User: Which surface of this minor tail protein does the 78-residue minibinder cover?

Target: MTDNTRDVPFKKRDPLYQGIHHNIPWCIYQAPLNGVLNGYARIPHGHTIDVDQLEVHGGITYGGGESSGWIGFDTAHAGDLWDIDELRDRVGVHISEHGYWWHAQELSMRSGASWERTWTVDALKAEVFRLCDQIAAATDAKAGA

Starting binder: RRYLISISDFLINGRVLSFRIFFEDGKYVIYLYIYKDPMPPPRYKVPDDVFVLGSADDEEDAEFLAAKLAFAIFELLR

Backbone model:
Amino acid sequence: MTDNTRDVPFKKRDPLYQGIHHNIPWCIYQAPLNGVLNGYARIPHGHTIDVDQLEVHGGITYGGGESSGWIGFDTAHAGDLWDIDELRDRVGVHISEHGYWWHAQELSMRSGASWERTWTVDALKAEVFRLCDQIAAATDAKAGA
Amino acid sequence: RRYLISISDFLINGRVLSFRIFFEDGKYVIYLYIYKDPMPPPRYKVPDDVFVLGSADDEEDAEFLAAKLAFAIFELLR
């Protein structure tokens, strides 16, 4: 069942976490492809932001559909690592569906890749809040003009 | 016009397999970018190979299709 009135980037599934930070709606979803968590925030209605000016992990990689207003970033770049126990404990990951990703994750950890970042839910929330702060600042500056 | 929707990188057998979904020409197209050397990181270079894996009319359907295709590819690479 699709609920077109929900203010979320993906209408067919629920976010794992959601909220409002400095008047910017945000959410976190588990990605179907790899089972890790991605962050999203919504640009206030009636505003546009140059997403290339936003500083977030790996850059903005979700531009949202033409009318959604949601933007987001992922934690599935080469060199990203998740605390597997954190994911299992916090979100109940179905390991069999993502077993190859976890194996690749373990191999990446052992390689010591120079761009590595180890993620937890708290680290992801902090990065989402940092994105929200930038959106708020960009839209407050225009509103204050 | 072409918009990036999703990216997911996997480091497998010394290669990076980057699954990307773009919205283009009214549909969501799933690509696989392959990088034979993980350094420098993929965002600083062009891929060595590009494959079109499929498409869907809906954002979330494309995400799930990409997941199914990725798991099939990983089974072949085991």

Advisor: Mostly loops: target residues 10–13, 32–34, 61–62 and 76–78, plus H98 and W115. The binder meets them mainly with its first strand and its helix. All structures and binding effects here are predictions rather than measurements.

User: The starting binder is our incumbent, the best so far. Its S6 grazes target T61, E59 hydrogen-bonds to target Y62, and A67 rests on target L33. Classify S6W, E59L, A67S as affinity-enhancing, affinity-reducing or neutral.

Advisor: Affinity-reducing, by prediction. No reliable complex emerges. Leucine cannot make glutamate's hydrogen bond, but any of the three substitutions could be responsible.

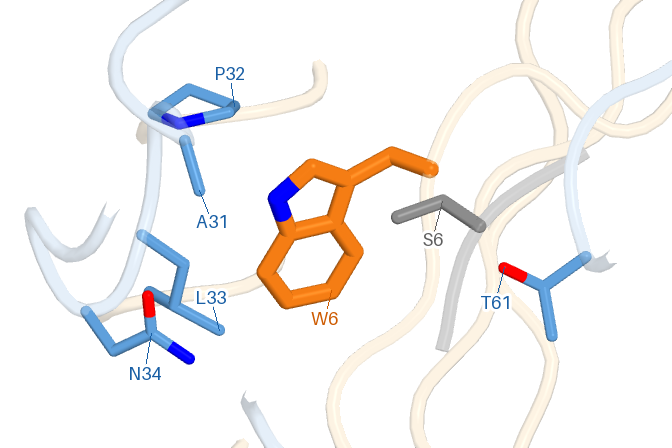
Binder S6W near target L33 and T61, with the old side chain gray, the new orange and target residues blue. Throughout, dashed lines are the polar contacts of just the one model drawn; the text follows the consensus of the predictions, so the two can differ.

User: Binder E60 bonds to the target's K11–K12 backbone and R13, E63 brushes target P32, and R78 has no steady partner. Do E60F, E63H, R78S render the binder less effective?

Advisor: Yes, less effective in the model, with placement uncertain. Phenylalanine probably suits that basic loop poorly.

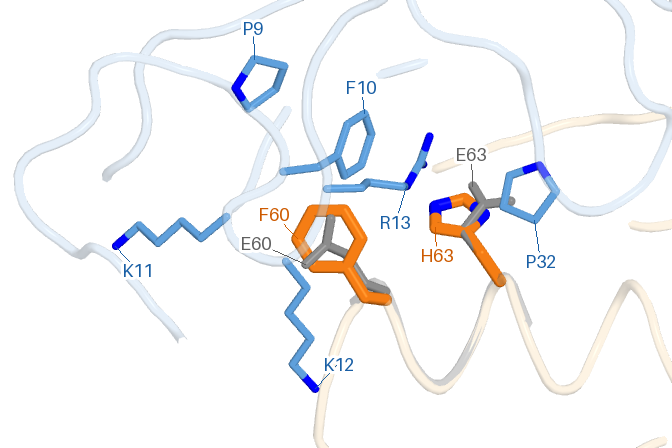
E60F and E63H, overlaid on the earlier pose, near target K12, R13 and P32.

User: Binder F10 lies against target L33 and N34, F64 against P32, and R43 skims G58. Do F10N, R43Q, F64N compromise recognition?

Advisor: Yes, predicted recognition suffers, and no dependable binding mode appears. Small polar asparagines may leave the target's hydrophobic P32–L33 patch uncovered.

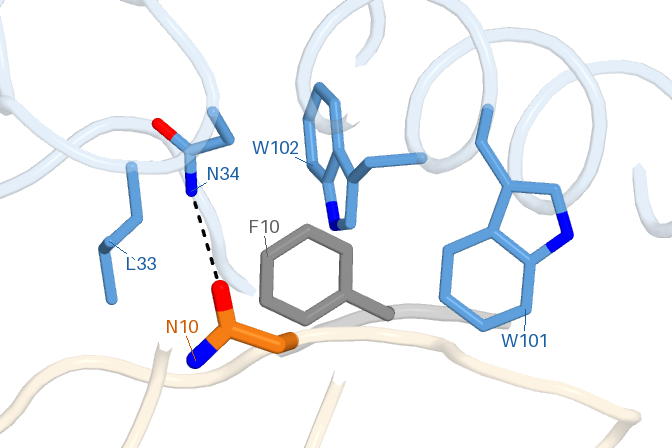
F10N near target L33 and N34.

User: E60R, E63H, F71A change the binder's contacts with target K11–R13, P32 and H98, respectively. Keep or toss?

Advisor: Toss; predicted binding worsens. The geometry is unresolved, though arginine could repel target K12 and R13.

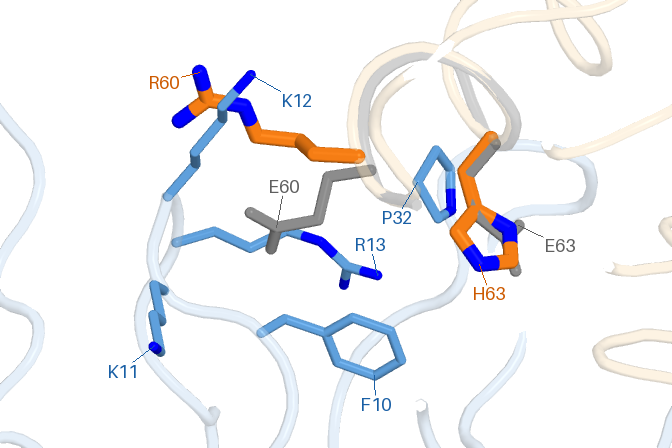
E60R and E63H, overlaid on the earlier pose, near target K12, R13 and P32.

User: Binder D58 pairs with target K12, E59 with Y62, and A67 touches L33. Do D58V, E59R, A67Y raise, lower or preserve binding?

Advisor: They are predicted to lower it, leaving no credible docking. Lost negative charge or a crowding tyrosine might contribute.

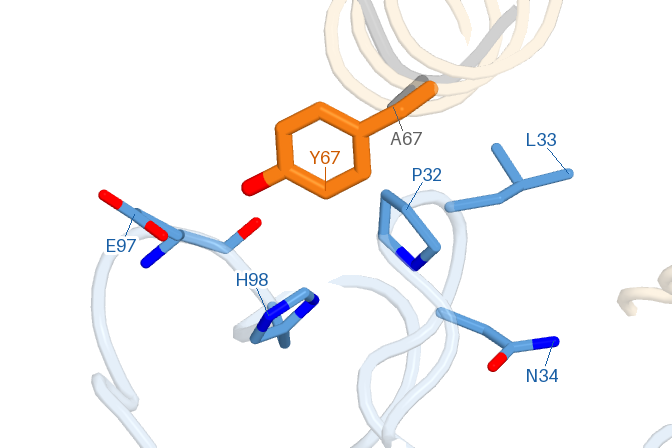
A67Y, overlaid on the earlier pose, near target P32 and L33.

User: How would you classify R43M, D58L, E60F? Binder R43 skims target G58, while both acids engage target K12.

Advisor: Affinity-reducing in the prediction, without a settled orientation. Two hydrophobic replacements plausibly leave the basic loop short of partners.

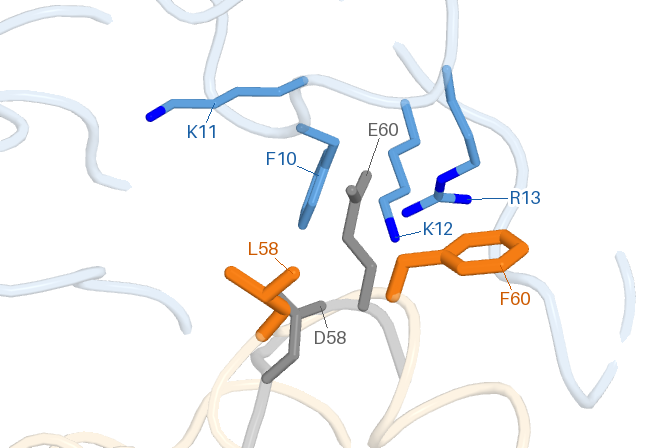
E60F and D58L near target K12 and R13.

User: Binder I7 touches target T61, F10 covers L33 and N34, and E59 bonds to Y62. Do I7S, F10E, E59K make it less effective?

Advisor: Yes, computed binding weakens. No trustworthy complex forms, perhaps because both strand positions lose nonpolar surface.

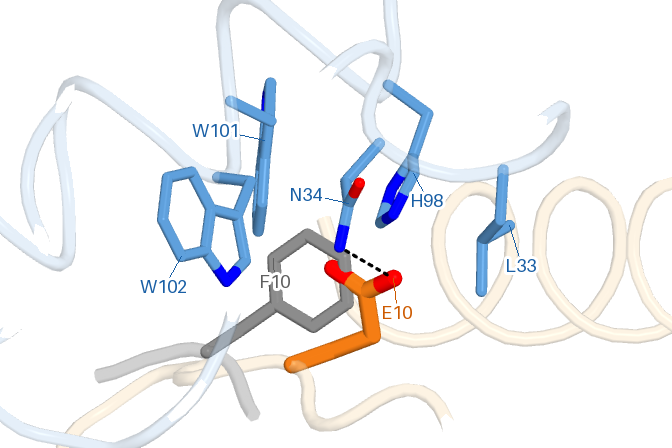
F10E near target L33 and N34.

User: Binder S8 hydrogen-bonds to target N34, F10 sits against L33 and N34, and F74 lacks steady contacts. Do S8Y, F10T, F74K compromise recognition?

Advisor: Yes, as modelled, with the binder's location in doubt. Tyrosine may crowd target N34 while threonine covers less of L33.

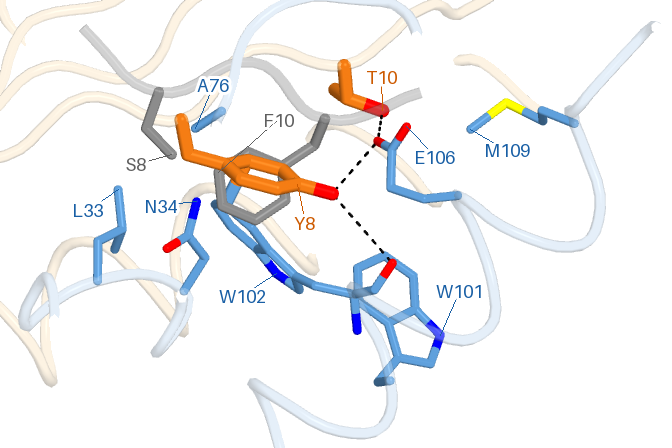
S8Y and F10T near target L33 and N34.

User: Binder Y3 grazes target E66, I7 touches T61, and F71 touches H98. Y3R, I7Y, F71K: keep or toss?

Advisor: Keep; predicted binding improves greatly, making this design the incumbent. The binder shifts. Y7 hydrogen-bonds to target I60's backbone, and binder residues 7 and 5 pair backbones with target T61 and G64. K71 still touches target H98, while R3 makes only glancing contacts. Strand pairing may drive the gain, although binder D9 loses its bond to target A76.

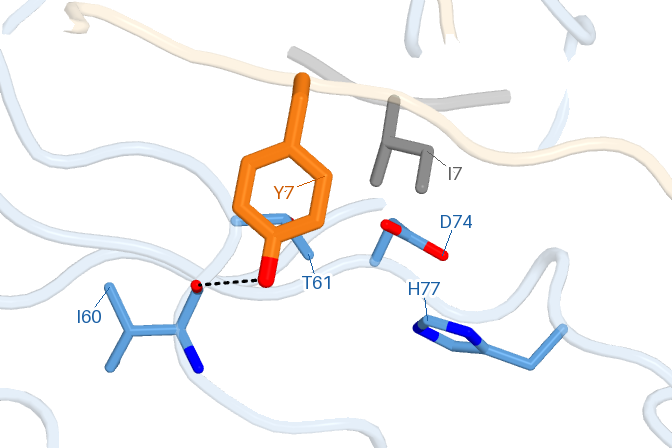
I7Y near target I60, T61, D74 and H77.

User: Binder F10 now contacts target L33 and W102, while R43 and Y44 bond to target D52. What do F10I, R43Q, Y44A do to binding?

Advisor: They lower it sharply in the prediction. The binder moves, I10 meets target Y100, and Q43 and A44 make no lasting contact. Residue 5 loses its backbone pairing too, suggesting the old side chains together held the strand in place.

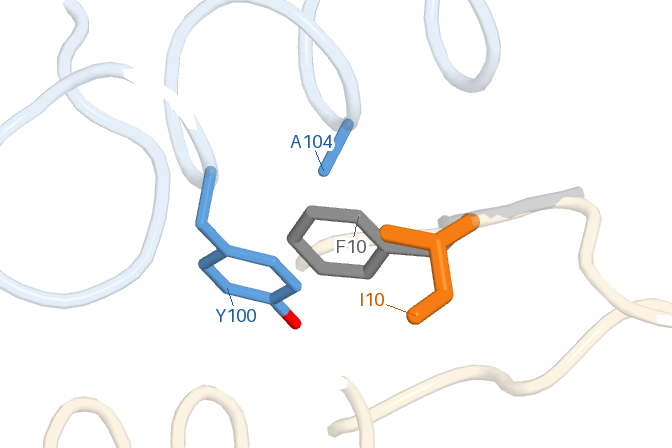
F10I, with the old binder overlaid on the new pose, near target Y100 and A104.

User: Binder I5 pairs with the target's G63–G64 backbone; L4 and L11 have no steady partners. Classify L4M, I5R, L11I.

Advisor: Affinity-enhancing, by prediction, so this becomes the incumbent. The binder shifts again: M4 touches target T61 and pairs with G63, R5 bonds to Y62 and E66, and I11 reaches A78 and S108. Binder Y7 trades its backbone bonds for contacts with target D74 and H77. Engaging more of the strand probably helps.

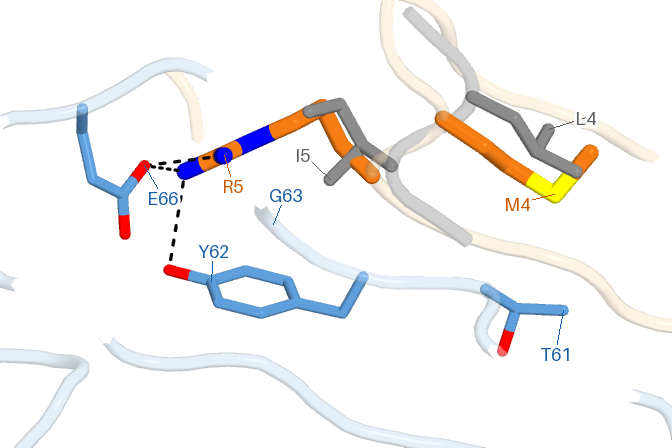
I5R and L4M, with the old binder overlaid on the new pose, near target T61, Y62, G63 and E66.

User: Binder E63 forms a salt bridge with target R13, A67 rests on L33, and E75 has no steady contact. Are we less effective with E63R, A67E, E75D?

Advisor: Yes, far less in the model, which finds no convincing complex. Arginine facing target R13 and a charge against L33 are both plausible liabilities.

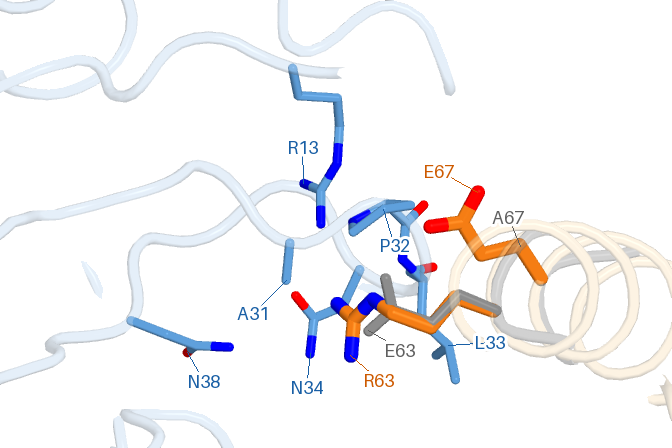
E63R and A67E, overlaid on the earlier pose, near target R13, P32 and L33.

User: Binder M4 engages target T61 and G63, R43 bonds to the G58–I60 backbone, and F74 touches Y100 and A104. Do M4L, R43Q, F74W compromise recognition?

Advisor: No, predicted recognition is about the same, and the incumbent stays. L4 and W74 retain those contacts, as suits conservative substitutions. Q43 loses its bonds, which appear dispensable here.

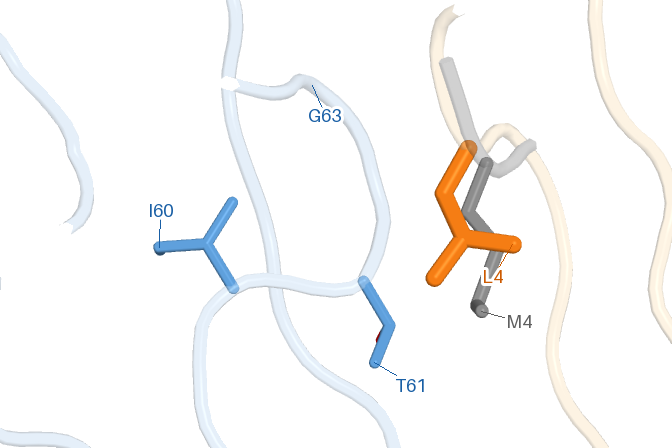
M4L near target T61 and G63.

User: Binder M4 engages target T61 and G63, Y7 touches T61, D74 and H77, and I11 touches A78 and S108. Keep or toss M4E, Y7H, I11F?

Advisor: Toss; computed binding falls steeply. E4 loses the pairing with target G63, while H7 and F11 keep their neighbors. A loosened strand is possible, but the contacts hardly explain so large a drop.

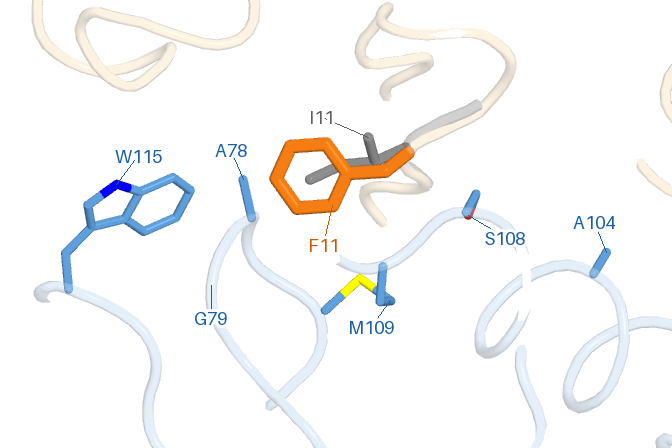
I11F near target A78, S108 and M109.

User: Binder P41 brushes target A78 and W115, R43 bonds to G58–I60, and D58 pairs with K12. Do P41D, R43K, D58F raise, lower or preserve binding?

Advisor: They roughly preserve it in the prediction; the incumbent stands. K43 still bonds to target G58 and I60, while D41 and F58 lack steady partners. The salt bridge from binder D58 seems expendable here.

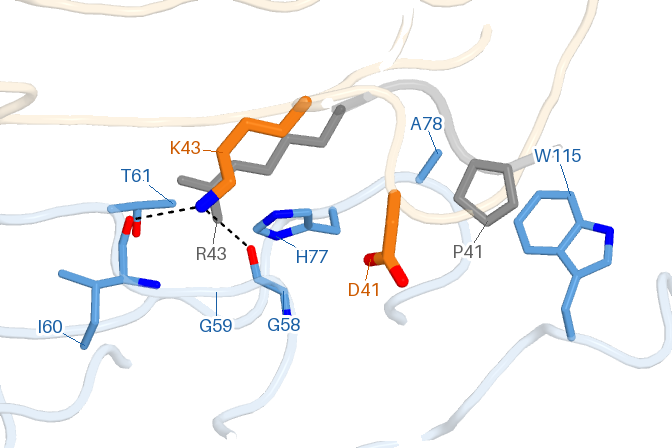
R43K and P41D near target G58, I60 and W115.

User: Binder S6 grazes target L33 and T61, E60 engages K12 and R13, and A67 touches L33. Classify S6N, E60N, A67L.

Advisor: Strongly affinity-reducing, as computed. The binder shifts, with N6 bonding to target D74 and L67 meeting H98 and W101. N60 disengages, and binder M4 and R5 lose their bonds to target G63 and Y62. The new contacts apparently cannot compensate.

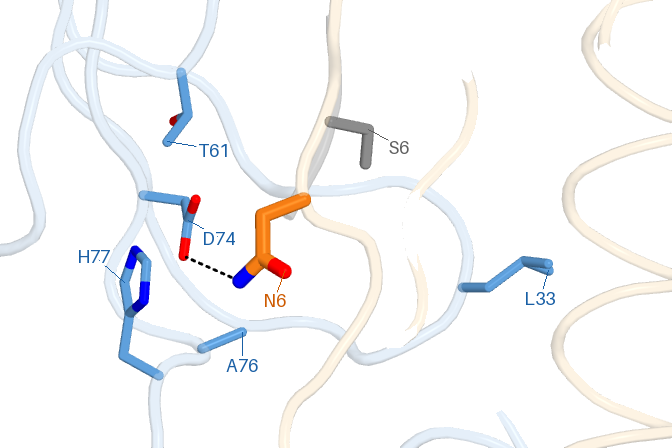
S6N near target T61, D74 and H77.

User: Do M4L, R43M, D58L make the binder less effective? The old residues engage target T61 and G63, G58–I60, and K12, respectively.

Advisor: Yes, much less, by prediction. L4 keeps its contacts; M43 and L58 lose theirs. Each loss was tolerated separately in earlier designs, so the combination may matter, but the contacts leave this unexplained.

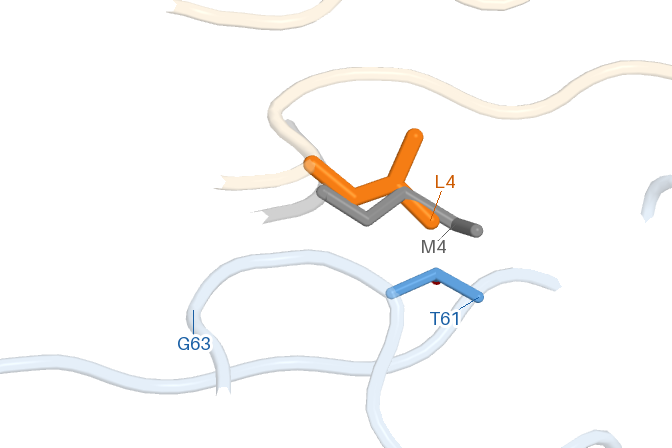
M4L near target T61 and G63.

User: Binder D9 bonds to the backbone of target A76 and A78, M39 touches W115, and E75 has no steady partner. Do D9K, M39I, E75R compromise recognition?

Advisor: Yes, severely in the model. The binder shifts, K9 bonds to target W102 and E106, and I39 and R75 lack steady contacts. Binder M4 and R5 lose their hydrogen bonds, suggesting aspartate helps keep the strand aligned.

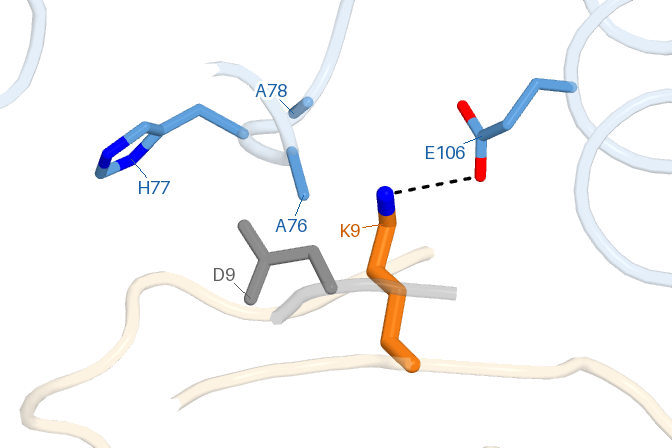
D9K near target A76, H77, A78 and E106.

User: Binder I21 makes no steady contact, P38 grazes target W115, and M39 lies against it. I21T, P38V, M39I: keep or toss?

Advisor: Keep; predicted binding improves, giving a new incumbent. V38 takes over the contact with target W115, while T21 and I39 have no steady partners. Binder I11 gains target E106 and M109, and I12 gains W101. Broader packing may explain the improvement, though no substitution is isolated.

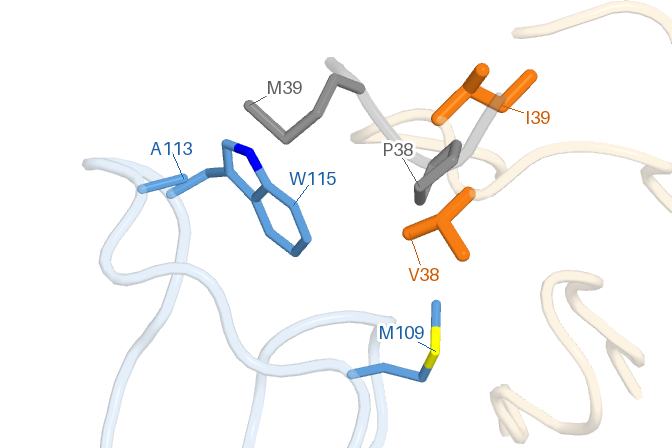
M39I and P38V near target M109 and W115.

User: Which design is best overall, and what does this target want?

Advisor: That last design, predicted to bind far better than the start, with a confidently modelled interface. It carries Y3R, L4M, I5R, I7Y, L11I, I21T, P38V, M39I and F71K.

Final binder: RRRMRSYSDFIINGRVLSFRTFFEDGKYVIYLYIYKDVIPPPRYKVPDDVFVLGSADDEEDAEFLAAKLAKAIFELLR

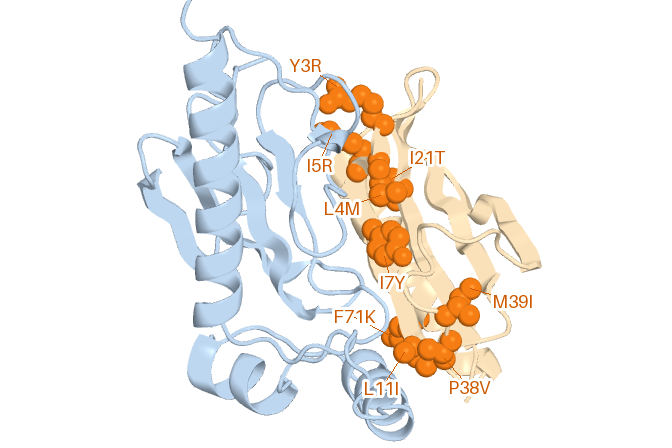
The final complex, with the target pale blue, the binder pale orange and side chains differing from the start as orange spheres.

The predictions favor a first strand that spans the target's loops. On the binder, that means methionine or leucine at 4, pairing backbones with target G63; arginine at 5 against target Y62; and tyrosine at 7 against target T61, D74 and H77. They favor keeping binder S8 for target N34, D9 for the target's A76–A78 backbone, and F10 for target L33 and W102.

Aliphatic side chains at binder 11, 12 and 38 suit target M109, W101 and W115, respectively. On the binder's helix, acids at 60 and 63 complement the target's basic K11–R13 loop, while F64 and a small residue at 67 fit beside target P32.

The predictions argue against reversing charge at binder 9, 60 or 63, shrinking F10, enlarging A67, or making both 43 and 58 hydrophobic. Because substitutions always come in threes, each preference remains an inference.